An antibody that binds across β-strands must cover exposed nonpolar side chains while satisfying the backbone and charged groups between them. The site on this coil-containing protein, from an unclassified Caudoviricetes phage, posed that problem: valines and isoleucines lay among arginine, lysine and acidic residues.

Target sequence (possibly a single domain): MARTTVNTTDTYQEIAAGRCVITVIRSGRYYFNDVNLDANASLSYYKAGEQVVQTEAKPTFARGAGGTVIVDQEG

Starting antibody Fv: VH: QVQLVESGGGVVQPGRSLRLSCASSGFTVSDYFMHWVRQPPGKGLEWVAFIATILDTEYYSDSVKGRFTISRDNSKNTVYLQMNSLRAEDTALYYCARLAKGGDLSGTFDYWGQGTLVTVSS VL: EIVLTQSPSSLSASVQDRVTITCRASQVIDDELAWFQQKPGKAPKLLIYAASSLQSGVPSRFRGSGSGTDFTLTISSLQPEDFATYYCQQYYSIPFTFGGGTKVDIK

The two are predicted to dock like this:
């Protein structure tokens, strides 16, 4: 199990290569996507202390200006 | 009838360890972020740590990081705080608190225990 | 870390007085601000969440207002049971932080 802290920006960055759990540290607007990288995808609001589970063994990309998350993924 | 009951506090010398327990009833502790918040005597509240619902993700305040470990035993419906290398500034009443979920209340502390006192002195 | 500055740190008031307490955040936290009441020997009790929403079972004399960085708790007609210490708390970013508290004493 590998854990990283990610500061998100207004552009996509890969935060996990496979299954992961994302814990939101700072409330804000985020989009968590696999490989589609749609720059126009609508952001959703997440509160600090929310978790997002990515159950599929696919890369996860994150976008969200000024955000911070903890990512736990299978190692 | 949500109830949180802390125990394990006491008087210890600097450098020693204590383990606090938060025995919970009326809800399943693994369904909620559980937090420790402390209050030094006569002072305000300071957040200490949380343990999440999924993968037991843990997060600590800078003042305790590396010294304290939060954990959960689901079979006992209990959260723990292992406090190592205790310092005088760790002297406080330690509360466990449940993070509310759902709706507009999400992110607030809706239930607290009565607290357990930790005194670190020579 | 987000610092919350409460004022005043203490005040004295009589029953039926209007009491106003302020909380200022060191950065924008939108409306993710809660107010707690704490009586001696007791755990904090949630009064207000989302800056202005009244928690169930809390009397309507309690009112929260503000957004962004400046927040206010008002007690419109102070009752004997309201003599306590009041804390603001932000839940915008972990670590969650609390204001220093405002002690409301009987005059």
């Amino acid at each position: 199990m590998a854990r990283t802290t990610v500061n998100t920006t207004d552009t996509y960055q890969e935060i996990a290569a496979g299954r992961c759990v994302i814990t939101v540290i700072r409330s804000g607007r985020y989009y968590f996507n696999d490989v589609n990288l749609d720059a126009n995808a609508s952001l959703s609001y997440y509160k600090a202390g929310e978790q997002v589970v990515q159950t599929e063994a696919k890369p996860t990309f994150a976008r969200g200006a000024g955000g911070t998350v903890i990512v736990d993924q299978e190692g | 009838q949500v109830q949180l009951v802390e125990s394990g506090g006491g008087v210890v010398q600097p450098g020693r360890s204590l383990r606090l327990s938060c025995a919970s009833s009326g809800f399943t502790v693994s369904d909620y972020f559980m937090h420790w918040v402390r209050q030094p005597p006569g002072k305000g509240l300071e957040w200490v740590a949380f343990i999440a619902t999924i993968l037991d993700t843990e997060y600590y305040s800078d003042s305790v990081k590396g010294r304290f470990t939060i954990s959960r035993d689901n079979s006992k419906n209990t959260v723990y705080l292992q406090m190592n290398s205790l310092r005088a500034e760790d002297t406080a009443l330690y509360y466990c608190a449940r993070l509310a979920k759902g709706g507009d209340l999400s992110g607030t502390f809706d239930y607290w225990g009565q607290g357990t006192l930790v005194t670190v002195s020579s | 870390e987000i610092v919350l500055t409460q004022s005043p740190s203490s005040l004295s008031a009589s029953v039926q007085d209007r009491v106003t307490i302020t909380c200022r955040a060191s950065q924008v936290i939108d409306d993710e601000l809660a107010w707690f009441q704490q009586k001696p020997g007791k755990a904090p009790k949630l009064l207000i969440y989302a800056a202005s929403s009244l928690q169930s079972g809390v009397p309507s004399r309690f009112r929260g207002s503000g957004s962004g960085t400046d927040f206010t708790l008002t007690i419109s007609s102070l009752q004997p049971e309201d003599f306590a210490t009041y804390y603001c708390q932000q839940y915008y970013s972990i670590p969650f932080t609390f204001g220093g508290g405002t002690k409301v004493d009987i005059k």

Every structure and every effect on binding described here was a computational prediction, and none was measured. Antibody residues are marked HC (heavy chain) or LC (light chain) and numbered sequentially along each chain; unmarked residues belong to the target. Each step was built on, and compared with, the best design so far, called the current lead.

## Step 1

With LC E32V+Y92H+S93D, binding probably improved greatly. In CDR-L3, LC Asp93 added a salt bridge to Arg26, where serine had only packed, and LC His92 kept the backbone hydrogen bonds to Ser27. In CDR-L1, LC Val32 gave up hydrogen bonds to Ser27 and Tyr45, but LC Asp30 gained one to Tyr45. The charge pairing plausibly helped, though no swap was tested alone. This became the current lead.

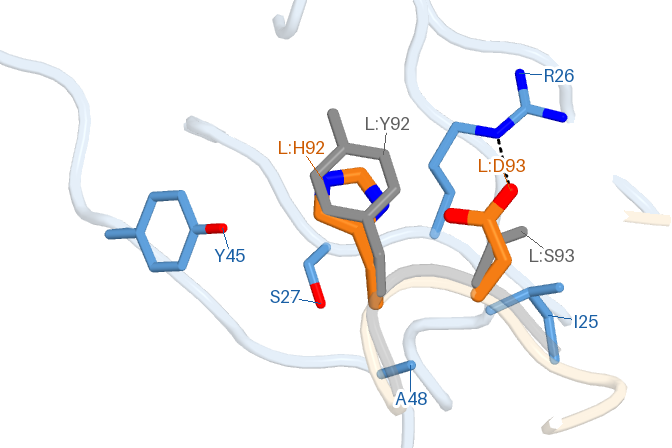
LC Y92H+S93D near Arg26 and Ser27, with old side chains gray, new ones orange and target residues blue. Dashes in these pictures mark polar contacts in a single prediction; the text counts only contacts that most of the models share.

## Step 2

HC A52G+T57V+S106L was predicted to be roughly affinity-neutral. In CDR-H2, HC Gly52 lost a faint contact and HC Val57 lost threonine's hydrogen bond to Asp72. In CDR-H3, HC Leu106 traded a backbone hydrogen bond for packing against Lys47 and Glu50, while HC Asp104 gained a salt bridge to Lys47. Gains and losses perhaps cancelled, and the current lead stayed.

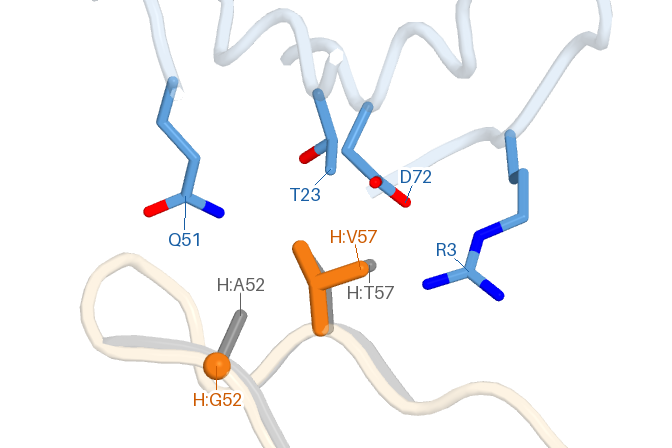
HC A52G+T57V near Thr23, Gln51 and Asp72.

## Step 3

For HC L55K+G103D+D104G, the computed call was much worse. HC Lys55 kept leucine's contacts with Met1 and Val21 and reached Asp72, without forming a salt bridge. Both CDR-H3 positions lost their backbone hydrogen bonds to Lys47, perhaps because moving the flexible glycine reshaped the loop.

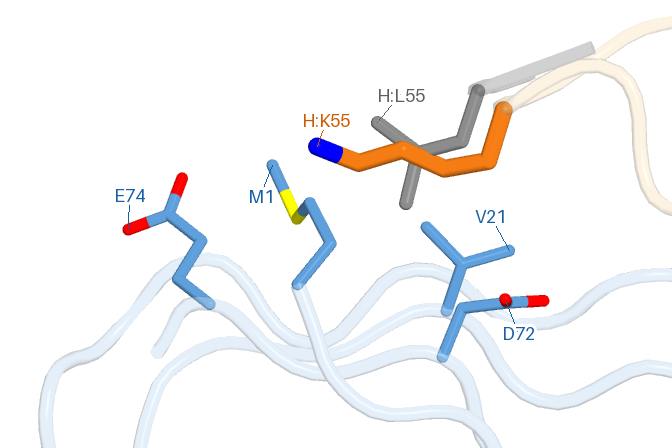
HC L55K near Met1, Val21 and Asp72.

## Step 4

Predicted affinity for HC F33N+F50Y+T53I went up. In CDR-H1, HC Asn33 replaced aromatic packing on Thr23, Gly49 and Gln51 with a hydrogen bond to the Gly49 backbone, which may have suited a polar side chain. HC Tyr50 came within grazing distance of Thr23, whereas HC Ile53 lost threonine's hydrogen bond to Gln51. All three swaps were carried forward.

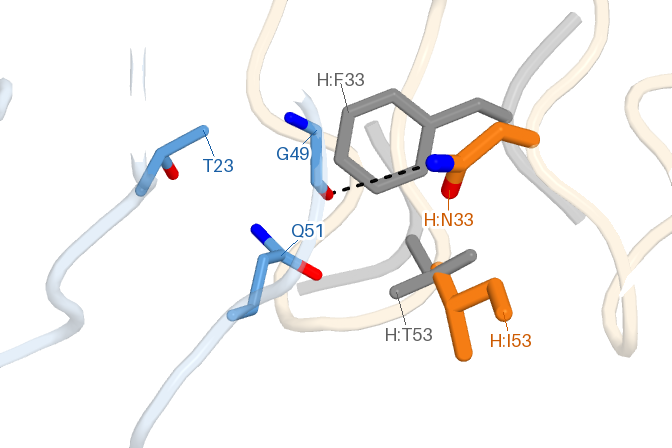
HC F33N+T53I near Thr23, Gly49 and Gln51.

## Step 5

With HC T57N+Y59R, binding probably deteriorated sharply. The complex could not be modelled reliably. HC Thr57 had hydrogen-bonded to Gln51, and HC Tyr59 to Thr23 while covering Ile70, a nonpolar surface that arginine may have suited poorly.

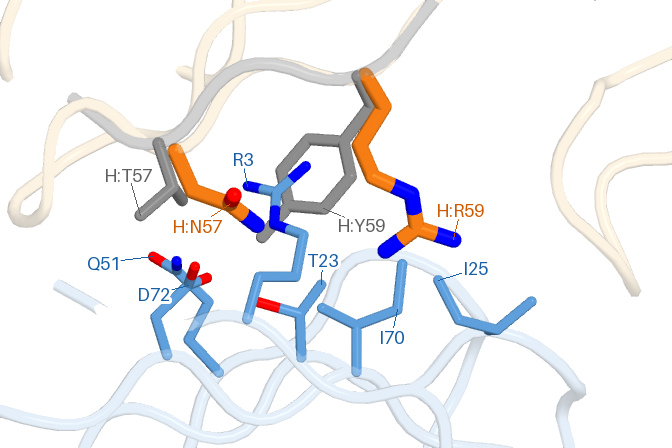
HC T57N+Y59R, laid onto the earlier pose, near Thr23, Gln51 and Ile70.

## Step 6

HC Y50T+S106Y was predicted to reduce affinity. HC Tyr106 exchanged serine's backbone bond to Lys47 for packing and hydrogen bonds to the Gly49 and Glu50 backbone. However, the shorter HC Thr50 no longer reached the target, and packing on Ile70 and Asp72 disappeared, so the local gain may have cost fit elsewhere.

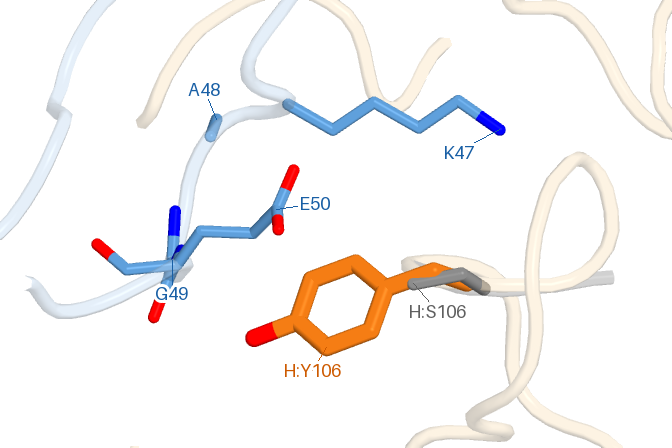
HC S106Y near Lys47, Gly49 and Glu50.

## Step 7

For HC I54F + LC D93L, the computed call was better. HC Ile54 had engaged Val21 and Gln51; phenylalanine instead lay against Arg19, Cys20, Val53 and Thr55. HC Asn33, Tyr50 and Ala52 gained packing on Gln51, Thr23 and Val21, respectively. LC Leu93 surrendered the salt bridge but covered Ile25 as well as Arg26. Broader nonpolar contact seemingly outweighed the lost polar bonds, and the pair joined the current lead.

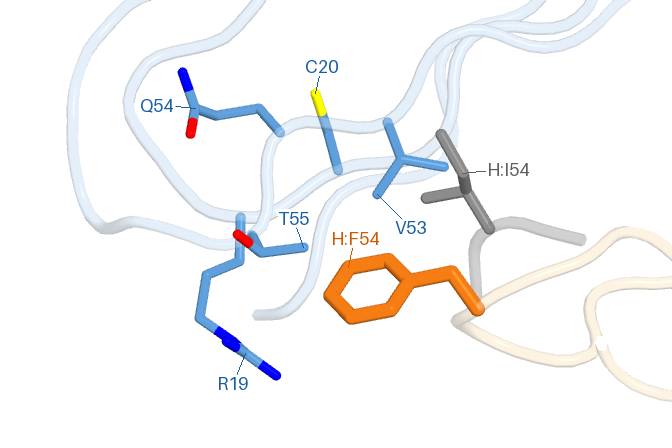
HC I54F near Arg19, Cys20, Val53 and Thr55, with the old binder laid onto the new pose.

## Step 8

Predicted affinity for HC E58N + LC V32S+H92R fell steeply. LC Arg92 still bonded to Ser27 but brought a positive charge close to Arg26, a likely repulsion. LC Ser32 lost most of valine's contact with Tyr45, HC Asn58 lost the backbone bond to Arg3, and the binder shifted.

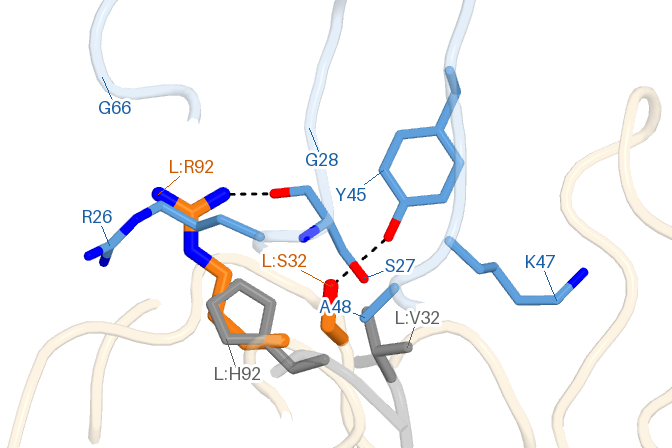
LC V32S+H92R near Arg26, Ser27 and Tyr45.

## Step 9

With HC F54H+T57A+E58R, binding probably became much weaker. HC His54 left phenylalanine's site for Val21, Gln51 and Val53, and the packing gained by HC Asn33, Tyr50 and Ala52 vanished. HC Ala57 lacked the hydroxyl that had bonded to Asp72, although HC Arg58 kept the backbone bond to Arg3.

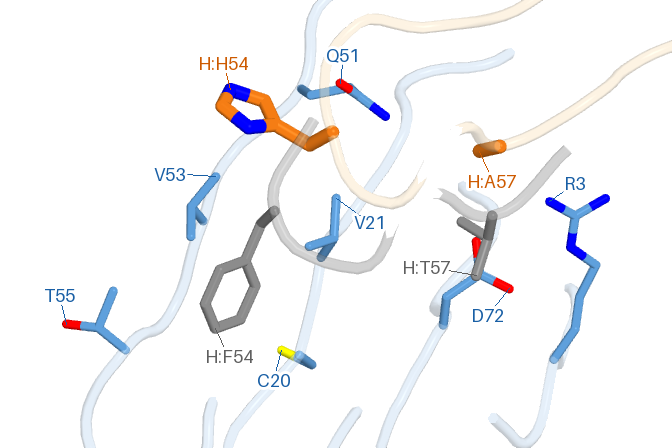
HC F54H+T57A near Val21, Gln51, Val53 and Asp72.

## Step 10

HC F54W+L99N+S106N was predicted to reduce affinity severely. HC Trp54 settled where histidine had, suggesting that an aromatic ring alone was insufficient. HC Asn99 lost leucine's contact with Gly49, HC Asn106 lost the hydrogen bond serine now made to Glu50, and the pose moved.

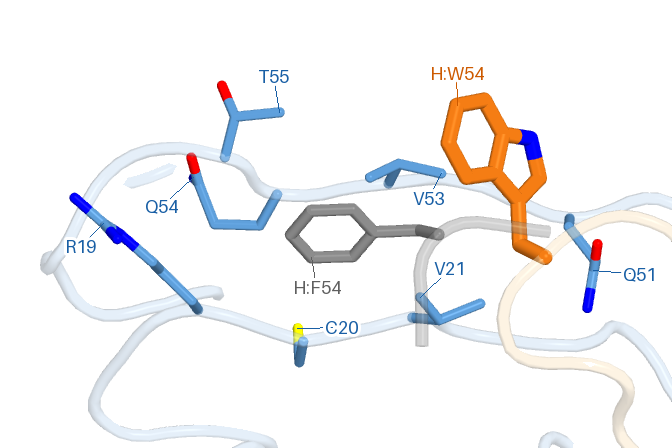
HC F54W near Arg19, Val21, Gln51 and Val53.

## Step 11

For HC F54L+L99D, the computed call was far worse. No dependable pose emerged. Removing the ring from beside Val53 and placing a carboxylate where leucine had rested on Gly49 could each have contributed.

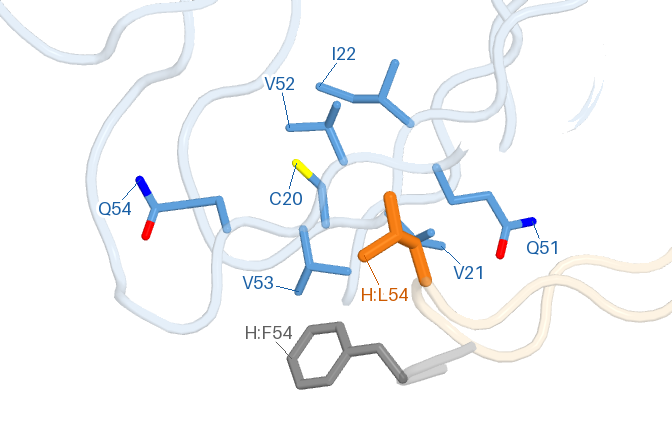
HC F54L, laid onto the earlier pose, near Cys20, Val21 and Val53.

## Step 12

Predicted affinity for HC I53L+S106L + LC L93F dropped sharply. The binding mode was too uncertain to interpret. HC Ile53 had by now packed against Gln51 and Val53, and LC Leu93 against Ile25 and Arg26, so altered shape may have mattered. HC S106L removed a hydroxyl, but had been tolerated among other swaps in step 2.

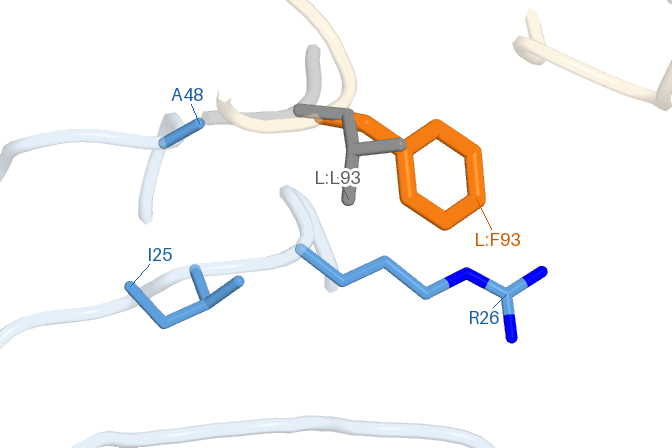
LC L93F near Ile25, Arg26 and Ala48.

## Step 13

With HC N33H+I53L+D104S, binding probably deteriorated greatly. HC His33 stayed on Gln51 but lost the Gly49 hydrogen bond. HC Leu53 only grazed Gln51, hinting that isoleucine's branching fitted better, and HC Phe54 left Arg19. New hydrogen bonds, including one from the HC Ser104 backbone to Lys47, apparently did not compensate.

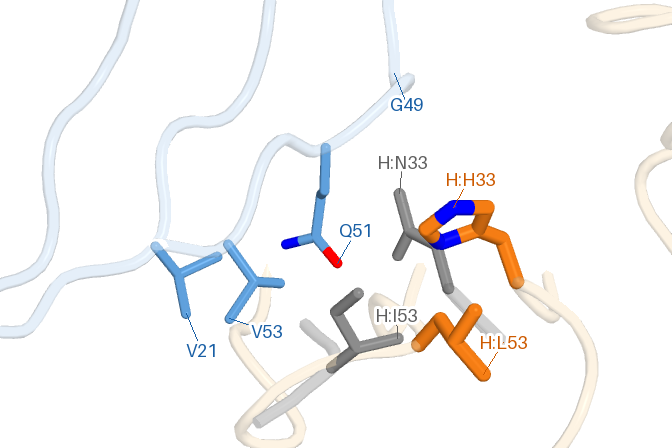
HC N33H+I53L near Gly49, Gln51 and Val53.

## Step 14

HC G107P + LC V32D+I94Q was predicted to be strongly affinity-reducing. No trustworthy complex was obtained. Polar groups replaced LC Val32, which had rested on Tyr45, and LC Ile94, which had covered Ile25 and Ala48. Proline may also have constrained CDR-H3 where glycine had skimmed the target.

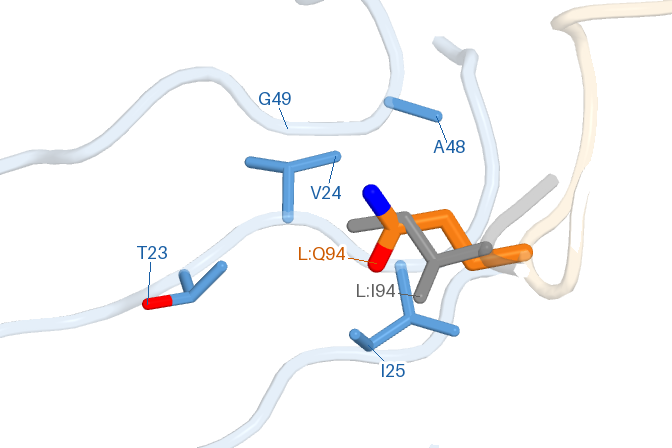
LC I94Q near Ile25 and Ala48.

## Step 15

For HC F54I+T57P, the computed call was much worse. Restored HC Ile54 returned to Val21 and Gln51, and the neighbouring packing gained in step 7 disappeared. HC Pro57 could not hydrogen-bond to Asp72. This supported a role for phenylalanine without isolating it.

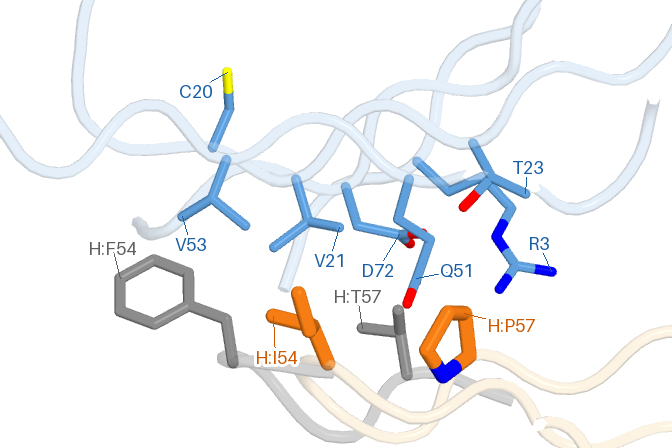
HC F54I+T57P near Val21, Gln51 and Asp72.

## Step 16

Predicted affinity for HC A52N + LC D30R+L93Y went down steeply. The pose was unreliable, leaving the cause open. All three side chains grew, at positions where HC Ala52 had touched Val21, LC Asp30 had hydrogen-bonded to Tyr45, and LC Leu93 had covered Ile25.

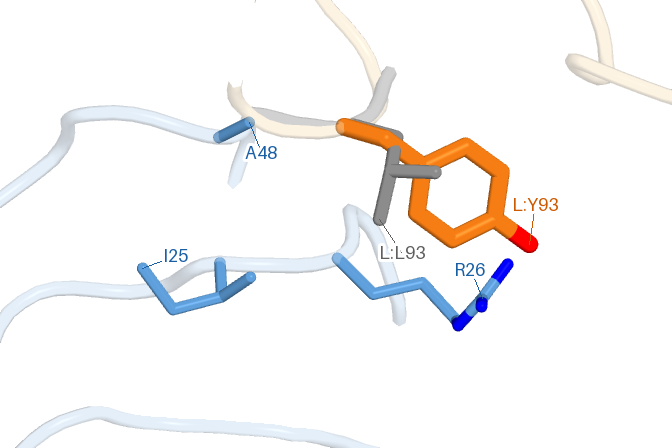
LC L93Y, laid onto the earlier pose, near Ile25 and Arg26.

## Step 17

With HC L55M+T57Y, binding probably weakened greatly. HC Met55 retained Met1 and Val21 but lost leucine's contacts with Cys20, Gln73 and Glu74. HC Tyr57 abandoned Asp72 for Arg3, Thr23 and Ile70, and HC Phe54 left Arg19 and Cys20, as though the added bulk had displaced the loop.

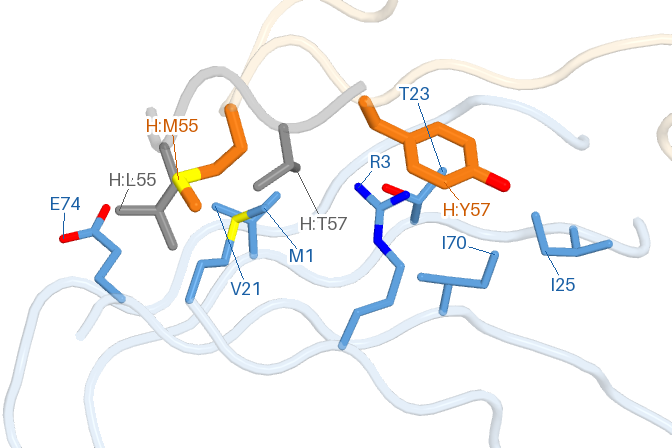
HC L55M+T57Y near Met1, Val21, Thr23 and Ile70.

## What the predictions favored

The best design came from step 7 and also carried the swaps of steps 1 and 4. Its interface was modelled with confidence, and its predicted binding far exceeded that of the start.

Final design: VH: QVQLVESGGGVVQPGRSLRLSCASSGFTVSDYNMHWVRQPPGKGLEWVAYIAIFLDTEYYSDSVKGRFTISRDNSKNTVYLQMNSLRAEDTALYYCARLAKGGDLSGTFDYWGQGTLVTVSS VL: EIVLTQSPSSLSASVQDRVTITCRASQVIDDVLAWFQQKPGKAPKLLIYAASSLQSGVPSRFRGSGSGTDFTLTISSLQPEDFATYYCQQYHLIPFTFGGGTKVDIK

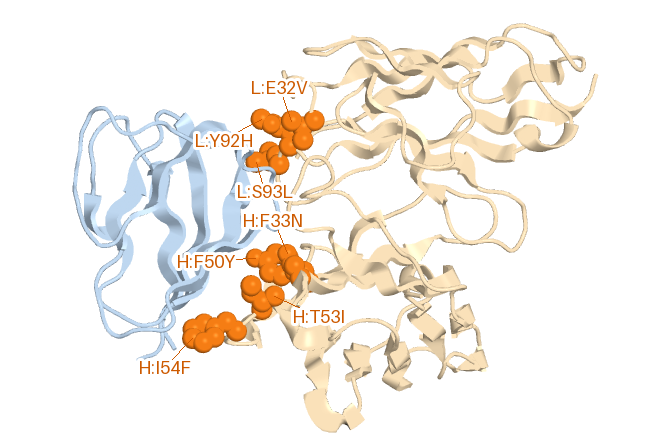
The final complex, with the target pale blue, the binder pale orange and side chains differing from the start as orange spheres.

Because swaps always came in groups, preferences at single positions remained inferences. In CDR-H2, the predictions favored closely fitted nonpolar side chains around Val21 and Val53: small HC Ala52, branched HC Ile53, HC Phe54 reaching Arg19, and HC Leu55. HC Tyr50 and Tyr59 covered Thr23 and Ile70. Short polar side chains suited nearby partners, with HC Asn33 at the Gly49 backbone, HC Thr57 at Asp72 and HC Ser106 at Glu50, although the last two had been replaceable early on.

On the light chain, the predictions favored CDR-L3 backbone bonds to Ile25, Ser27 and Ala48, aliphatic LC Leu93 and Ile94 over Ile25, and LC Asp30 and Val32 at Tyr45. They argued against positive charge beside Arg26, aromatic rings at LC 93, polar replacements for HC Leu99 or LC Ile94, and any tested substitute for HC Phe54.